# Minibinder mutants against a Pedobacter DUF3606 protein

The starting design is an 88-residue minibinder that rests its second and third helices against a DUF3606 domain-containing protein from Pedobacter, mostly on the target's loops.

Target sequence: MLRHTYYDPNETNMPENKLIDLQEYYEVEYWSKKFGVTPELLKRAVKESDSAVADEVEKYIRTKYA

Starting binder sequence: SNMTKEEIKQALDKIAEKVKAKLAAGEITELDADDADKYKRVMIKYTEKGKLKFVINLLRAQIKLLEGHPAMKDVVKDLKELLAALEA

The two are predicted to dock like this:
């Protein structure tokens, strides 16, 4: 069963279906830290994957750049 | 797809008005409305850049998120229609 995931930058749970907004400095810092990558790699992964969905971007990073 | 940037933005605006009406009617939560607003804002940004693959992927993600929400069935229908128009 799918869970509904609300956006909450302070939430410690899995970020299912949450979006990365690269124009917000807080989100670039948050997601790069959470994924353990540089902001440059985060932005590159979003561009290359054609996705701003956090789970999809993380999967792309782990598959392509791990 | 033959949709112009203006047509995509108009479709997203119409969907956003439905979401706003549902919030005003108490059918969805403020969290539901805030999430839909973020999807719209990010899709508008990629539409302005001509990055339609991002918009398509965001529509797919939003549809998946909302398909289990009984108050959003008409919103899901509209999202699917926009997705189909972009993929045509």

Every structure here is a prediction, and every statement about binding is inferred from those structures, with nothing measured.

On binder helix 2, Lys38, Tyr39 and Val42 gather around target Leu19, while Lys38 and Lys45 form salt bridges with target Glu27 and Asp21, respectively. On helix 3, Leu58 also meets target Leu19, and Lys53, Phe54 and Asn57 engage the region around target Asp50. Each mutant is made from, and compared with, the best design so far, called the reference.

1. What does F54H do on helix 3? Predicted binding is reduced. Phe54 lies against target Val46, Lys47, Asp50 and Ser51, whereas the histidine mutant cannot be placed reliably on the target. A smaller, more polar ring probably covers the nonpolar parts of this patch less well.

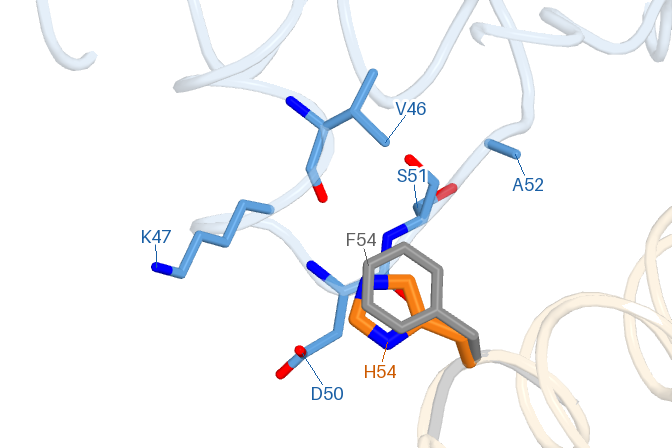
F54H overlaid on the reference pose near target Val46, Lys47, Asp50 and Ser51, with the old side chain gray, the new one orange and target residues blue. Here and below, any dashes link polar atoms that lie close in one sampled model; the discussion ignores those that don't recur across predictions.

2. How does Y39R fare on helix 2? It underperforms in silico. Tyr39 rests on target Leu19 and hydrogen-bonds to the backbone of target Asn17; with arginine, the binder's position becomes uncertain. A flexible, charged chain seems a poor substitute for the ring beside a leucine.

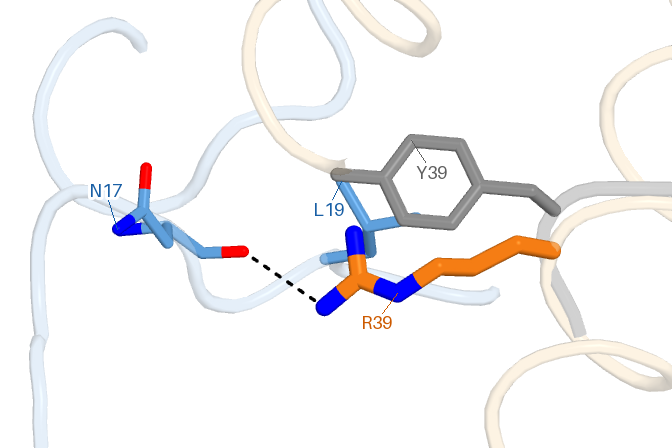
Y39R beside target Asn17 and Leu19.

3. What follows from D34R+K45R, both on helix 2? Predicted affinity increases, and this mutant becomes the reference. Asp34 has no consistent partner, but Arg34 forms a salt bridge with target Glu11. Arg45 keeps the lysine's bridge to target Asp21 and its packing against target Gln23, though not the hydrogen bond to Gln23. The binder also shifts, and neither mutation can be credited alone.

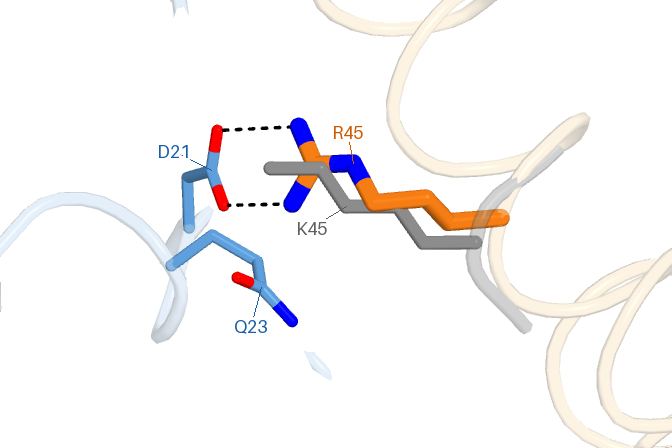
K45R with target Asp21 and Gln23.

4. Does D35N, on the same helix, make a difference? It is superior by the score and is carried forward. Asp35 makes no sustained contact, and Asn35 only grazes target Glu16. Removing a negative charge near that glutamate may relieve repulsion.

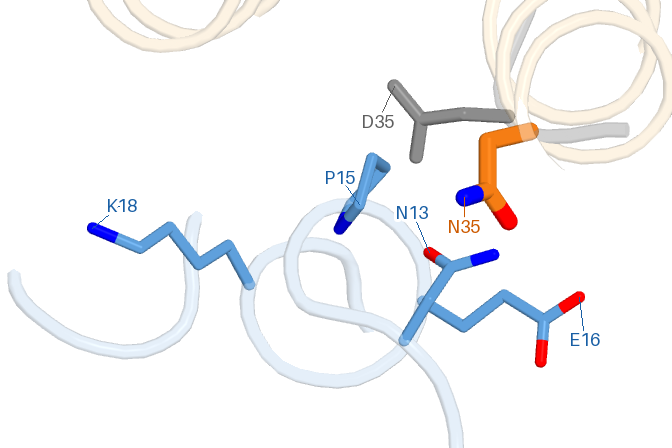
D35N near target Asn13, Pro15, Glu16 and Lys18.

5. How does the binder respond to K38L? Predicted affinity decreases sharply. Lys38 pairs with target Glu27, lies along target Leu19 and donates a hydrogen bond to that leucine's backbone. The new side chain can supply neither polar interaction, which plausibly explains why no dependable complex emerges.

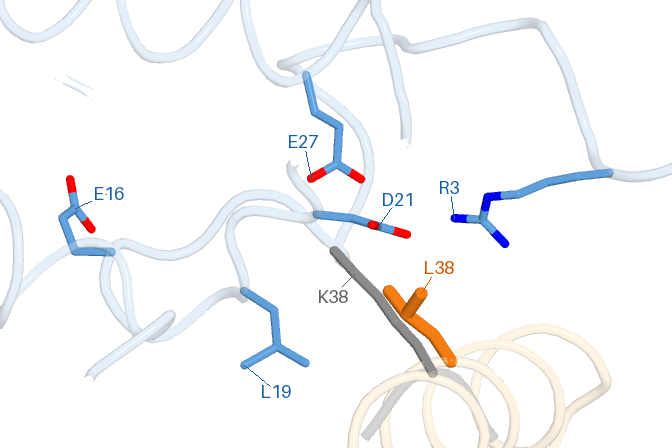
K38L among target Leu19, Asp21 and Glu27.

6. What is the effect of Y39V? The mutant is inferior by the score. Tyr39 in the current reference and Val39 in the mutant both press against target Leu19, so the contacts alone do not explain the drop. The short side chain may simply bury less surface.

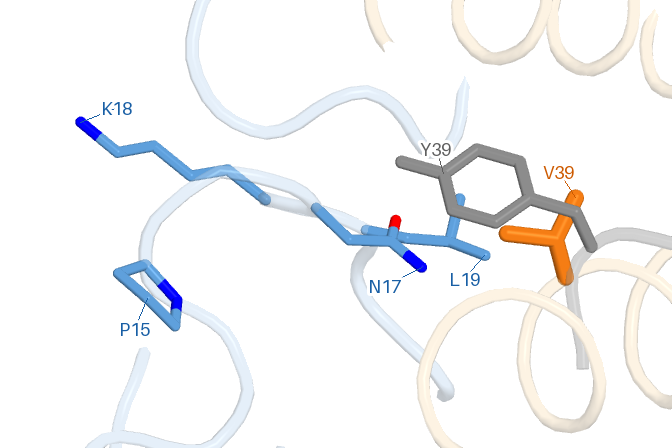
Y39V facing target Pro15, Asn17, Lys18 and Leu19.

7. Where does Y46W, on helix 2, leave the design? It is far less likely to bind, by the model. Binder Tyr46 brushes target Val46 and Ala52, while tryptophan brushes target Leu22 and Val46. The binder moves, and its Ala61 loses contact with target Val53, suggesting that extra bulk here disturbs the seating of helix 3.

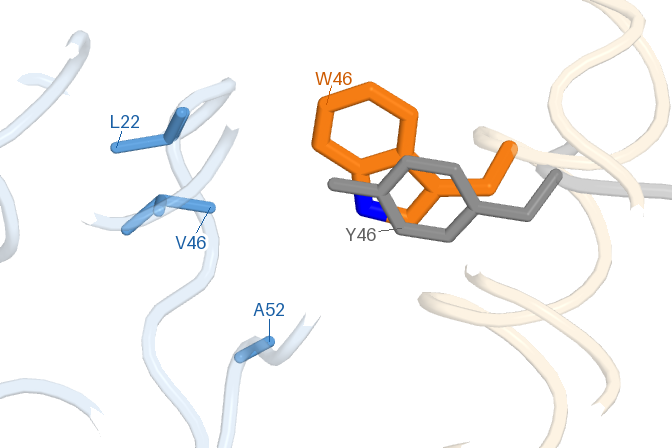
Y46W near target Leu22, Val46 and Ala52.

8. How does N35Y+K38M compare with the reference? Predicted binding is greatly reduced. In the reference, Asn35 skims target Glu16 and Lys38 holds target Leu19 and Glu27; the mutant has no trustworthy placement. Loss of the lysine's charged tip would fit the K38L result, but the part played by Tyr35 is unknown.

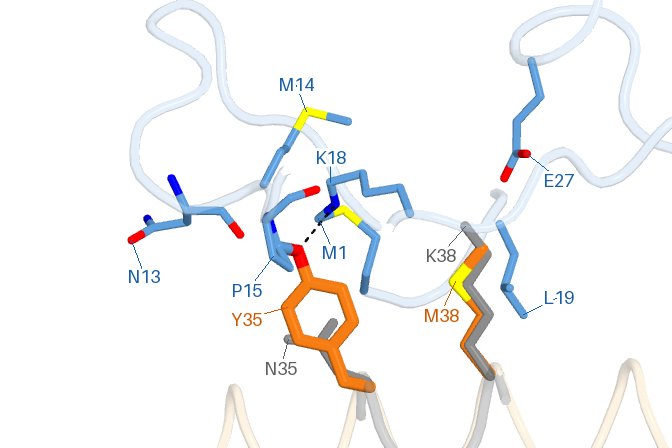
N35Y+K38M with target Met14, Lys18, Leu19 and Glu27.

9. What happens with L65A on helix 3? Predicted affinity decreases. Neither side chain contacts the target consistently in this comparison. Elsewhere, binder Arg34 gains packing and a salt bridge with target Glu16, while binder Ala61 leaves target Val53. The effect may be indirect, with leucine helping to position its helix.

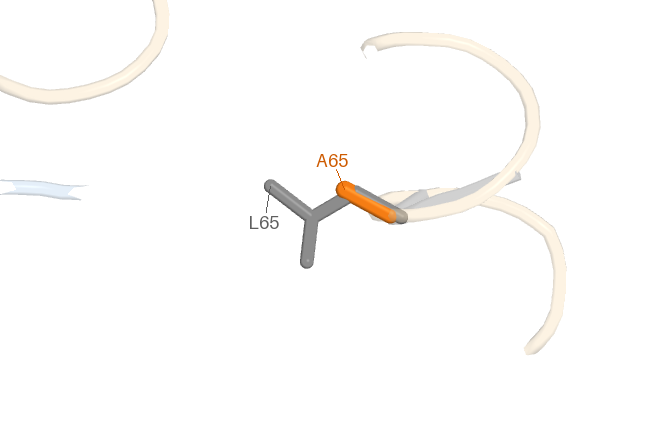
L65A with the old binder superposed on the new pose and no target residue near enough to draw.

10. How does Y39A perform? It underperforms the reference in silico. Tyrosine's packing against target Leu19 gives way to faint contact with target Asn17 and Leu19. Together with the arginine and valine results, this suggests that the site prefers a broad aromatic side chain.

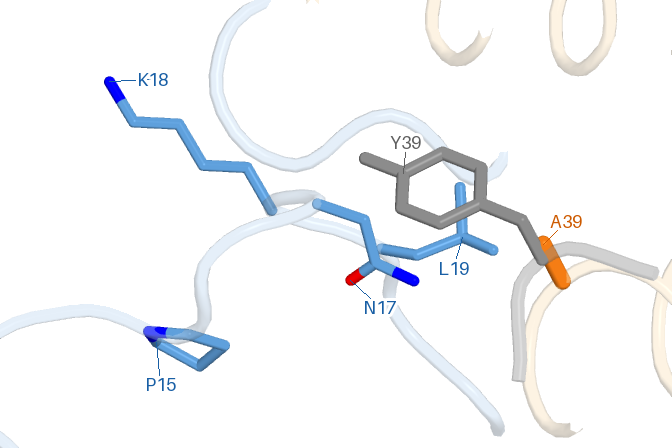
Y39A alongside target Asn17 and Leu19.

11. What does R45V+F54Y do across helices 2 and 3? The pair is far inferior by the score. Arg45 normally engages target Asp21 and Gln23, and Phe54 covers target Val46, Asp50 and Ser51, but the mutant finds no convincing position. Valine cannot form the salt bridge, and tyrosine's hydroxyl may be awkward to bury; either or both could be responsible.

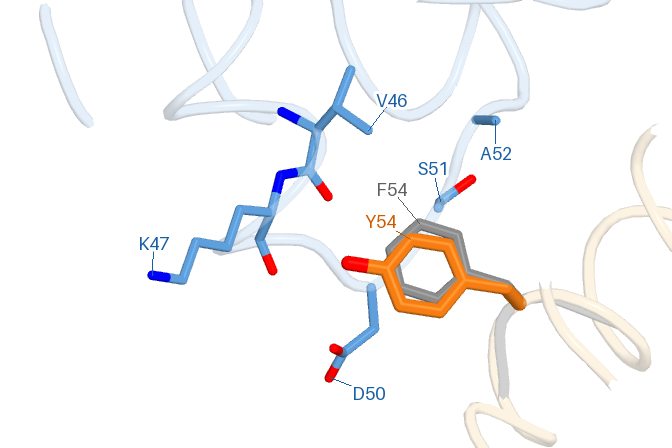
F54Y overlaid on the reference pose beside target Val46, Asp50 and Ser51.

12. Does L31S, early in helix 2, change the prediction? Yes, the mutant is less likely to bind, by the model. Although Leu31 meets target Tyr6 in the starting design, it has no regular partner in this reference, and neither does serine. The contacts leave the result unexplained.

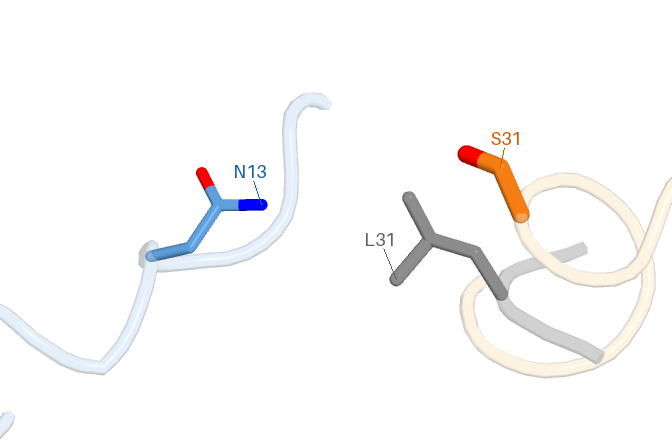
L31S near target Asn13.

13. What about L31F at the same position? Predicted binding is reduced. Phenylalanine reaches target Asn13, where leucine has no lasting contact. An added contact therefore does not guarantee a better design, and the source of the penalty is unclear.

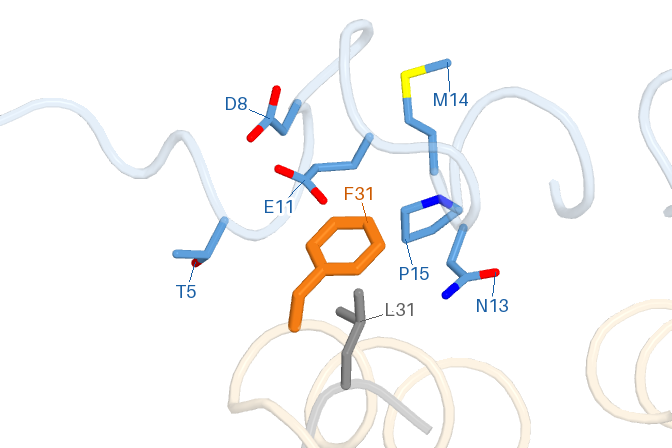
L31F with target Glu11, Asn13, Met14 and Pro15.

14. How does N35W fare on helix 2? Predicted binding is greatly improved, making this the new reference. Where asparagine just reaches target Glu16, tryptophan lies against target Met14 and Lys18. Its broad ring probably suits the methionine and the lysine's hydrocarbon stem. Binder Lys38 trades its hydrogen bond to the target Leu19 backbone for packing and a salt bridge with target Asp21, and binder Leu58 gains contact with target Ala52.

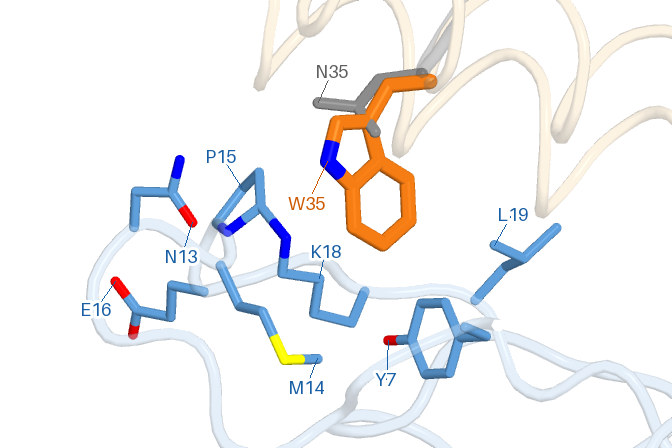
N35W beside target Met14, Glu16 and Lys18.

15. What comes of K53H on helix 3? It underperforms in silico by a wide margin. Lys53 lies against target Asp50, which histidine scarcely reaches. The binder shifts, separating its Lys38 from target Asp21 and its Leu58 from target Ala52. A long, positive side chain seems better matched to this acidic spot than a shorter, mostly neutral one.

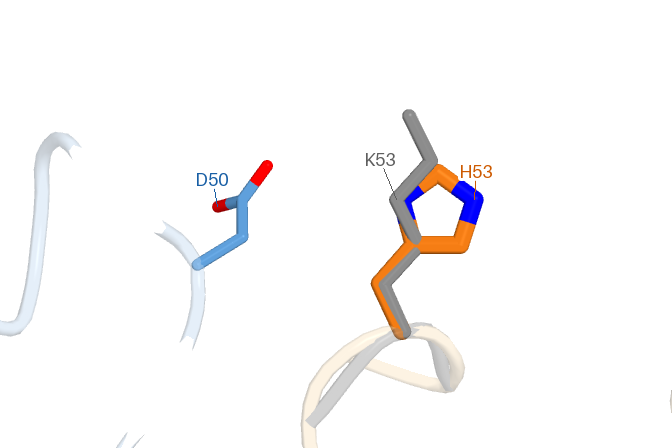
K53H near target Asp50, with the old binder superposed on the new pose.

16. How does W35L+L58F rank? Predicted affinity decreases steeply. Leu35 loses tryptophan's contacts with target Met14 and Lys18, while Phe58 retains leucine's partners, target Leu19 and Ala52. The salt bridge to target Asp21 passes from binder Lys38 to Arg41, Lys38 regains its backbone hydrogen bond, and binder Leu31 meets target Glu11. Losing tryptophan probably matters, but the effect of Phe58 cannot be separated out.

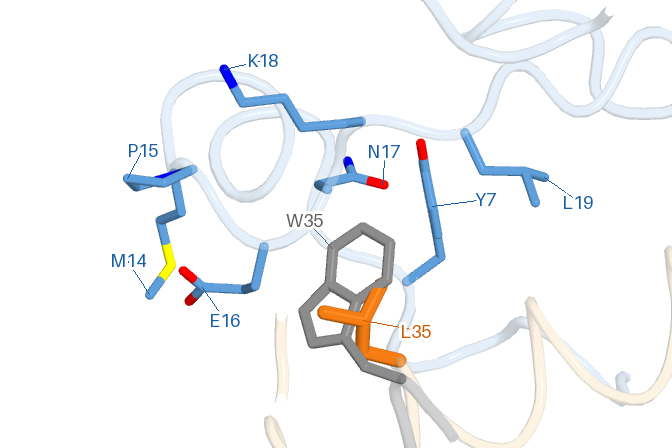
W35L facing target Met14, Pro15 and Lys18.

17. What is the result of W35N+F54I? It is inferior by the score. Asn35 gives up target Lys18 and only grazes Met14, while Ile54 keeps target Asp50 and Ser51 but misses Val46. As the binder moves, its Leu58 and Ala61 leave target Leu19 and Val53. Binder Arg41 again takes over target Asp21 as Lys38 returns to the Leu19 backbone. Reversing N35W is expected to cost affinity, so isoleucine's own effect is uncertain.

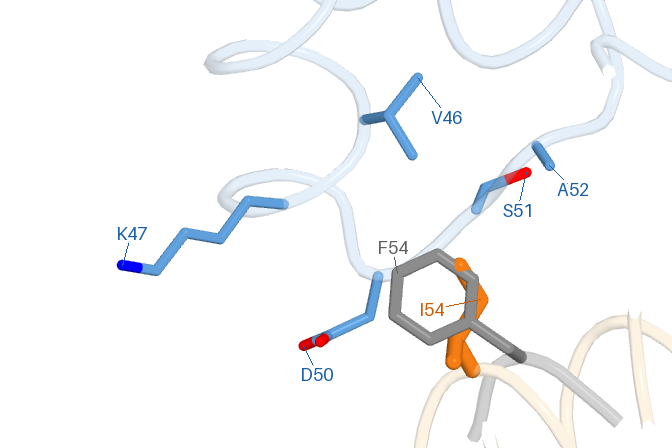
F54I among target Val46, Asp50 and Ser51.

18. What does L58K do on helix 3? The mutant is much less likely to bind, by the model. Leu58 sits against target Leu19 and Ala52, and with lysine the complex has no reliable arrangement. Burying a charge against these nonpolar residues is the likely cost.

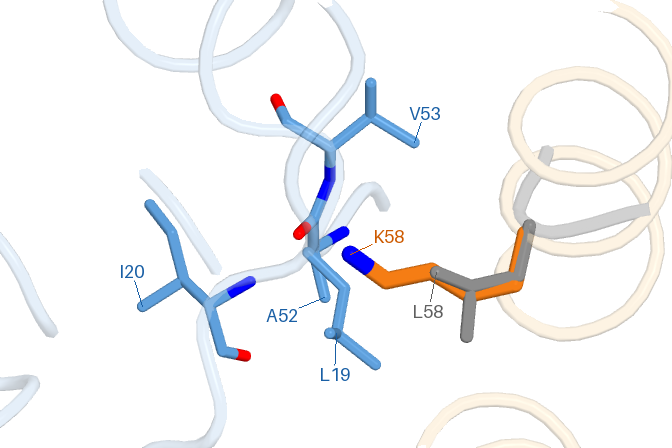
L58K overlaid on the reference pose near target Leu19, Ile20, Ala52 and Val53.

The best design overall is mutant 14, which carries D34R+D35W+K45R relative to the start. It far outperforms the starting design in silico, and its interface is predicted with confidence.

Final binder sequence: SNMTKEEIKQALDKIAEKVKAKLAAGEITELDARWADKYKRVMIRYTEKGKLKFVINLLRAQIKLLEGHPAMKDVVKDLKELLAALEA

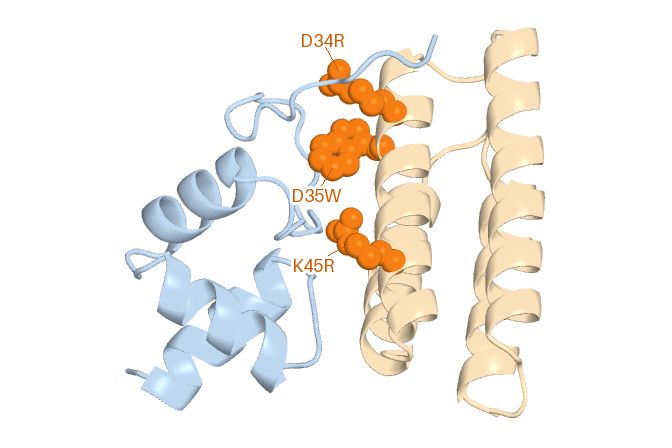
The whole final complex, with the target pale blue, the binder pale orange and the side chains of D34R+D35W+K45R as orange spheres.

The predictions favor a binder that surrounds target Leu19 with hydrophobic surface, supplied by aromatic Tyr39 and aliphatic Val42 and Leu58. They also favor rings flanking this core: Trp35 against target Met14 and Lys18, the clearest gain from a single mutation, and Phe54 against target Val46, Asp50 and Ser51.

The target's acidic residues appear best served by long, positive side chains, with binder Lys38 at Asp21 and Glu27, binder Arg45 at Asp21, and binder Lys53 along Asp50. Binder Asn57 hydrogen-bonds to the backbone of that same Asp50. Completing the final interface, binder Arg34, Ala61 and Leu65 rest on target Thr5, Val53 and Pro15, respectively.

On the binder, the predictions argue against removing the charge at 38, introducing one at 58, shrinking or charging 39, placing histidine at 53 or 54, and enlarging Tyr46. They also favor keeping leucine at 31 and 65, where substitutions lower predicted binding even when the leucine has no direct contact to lose.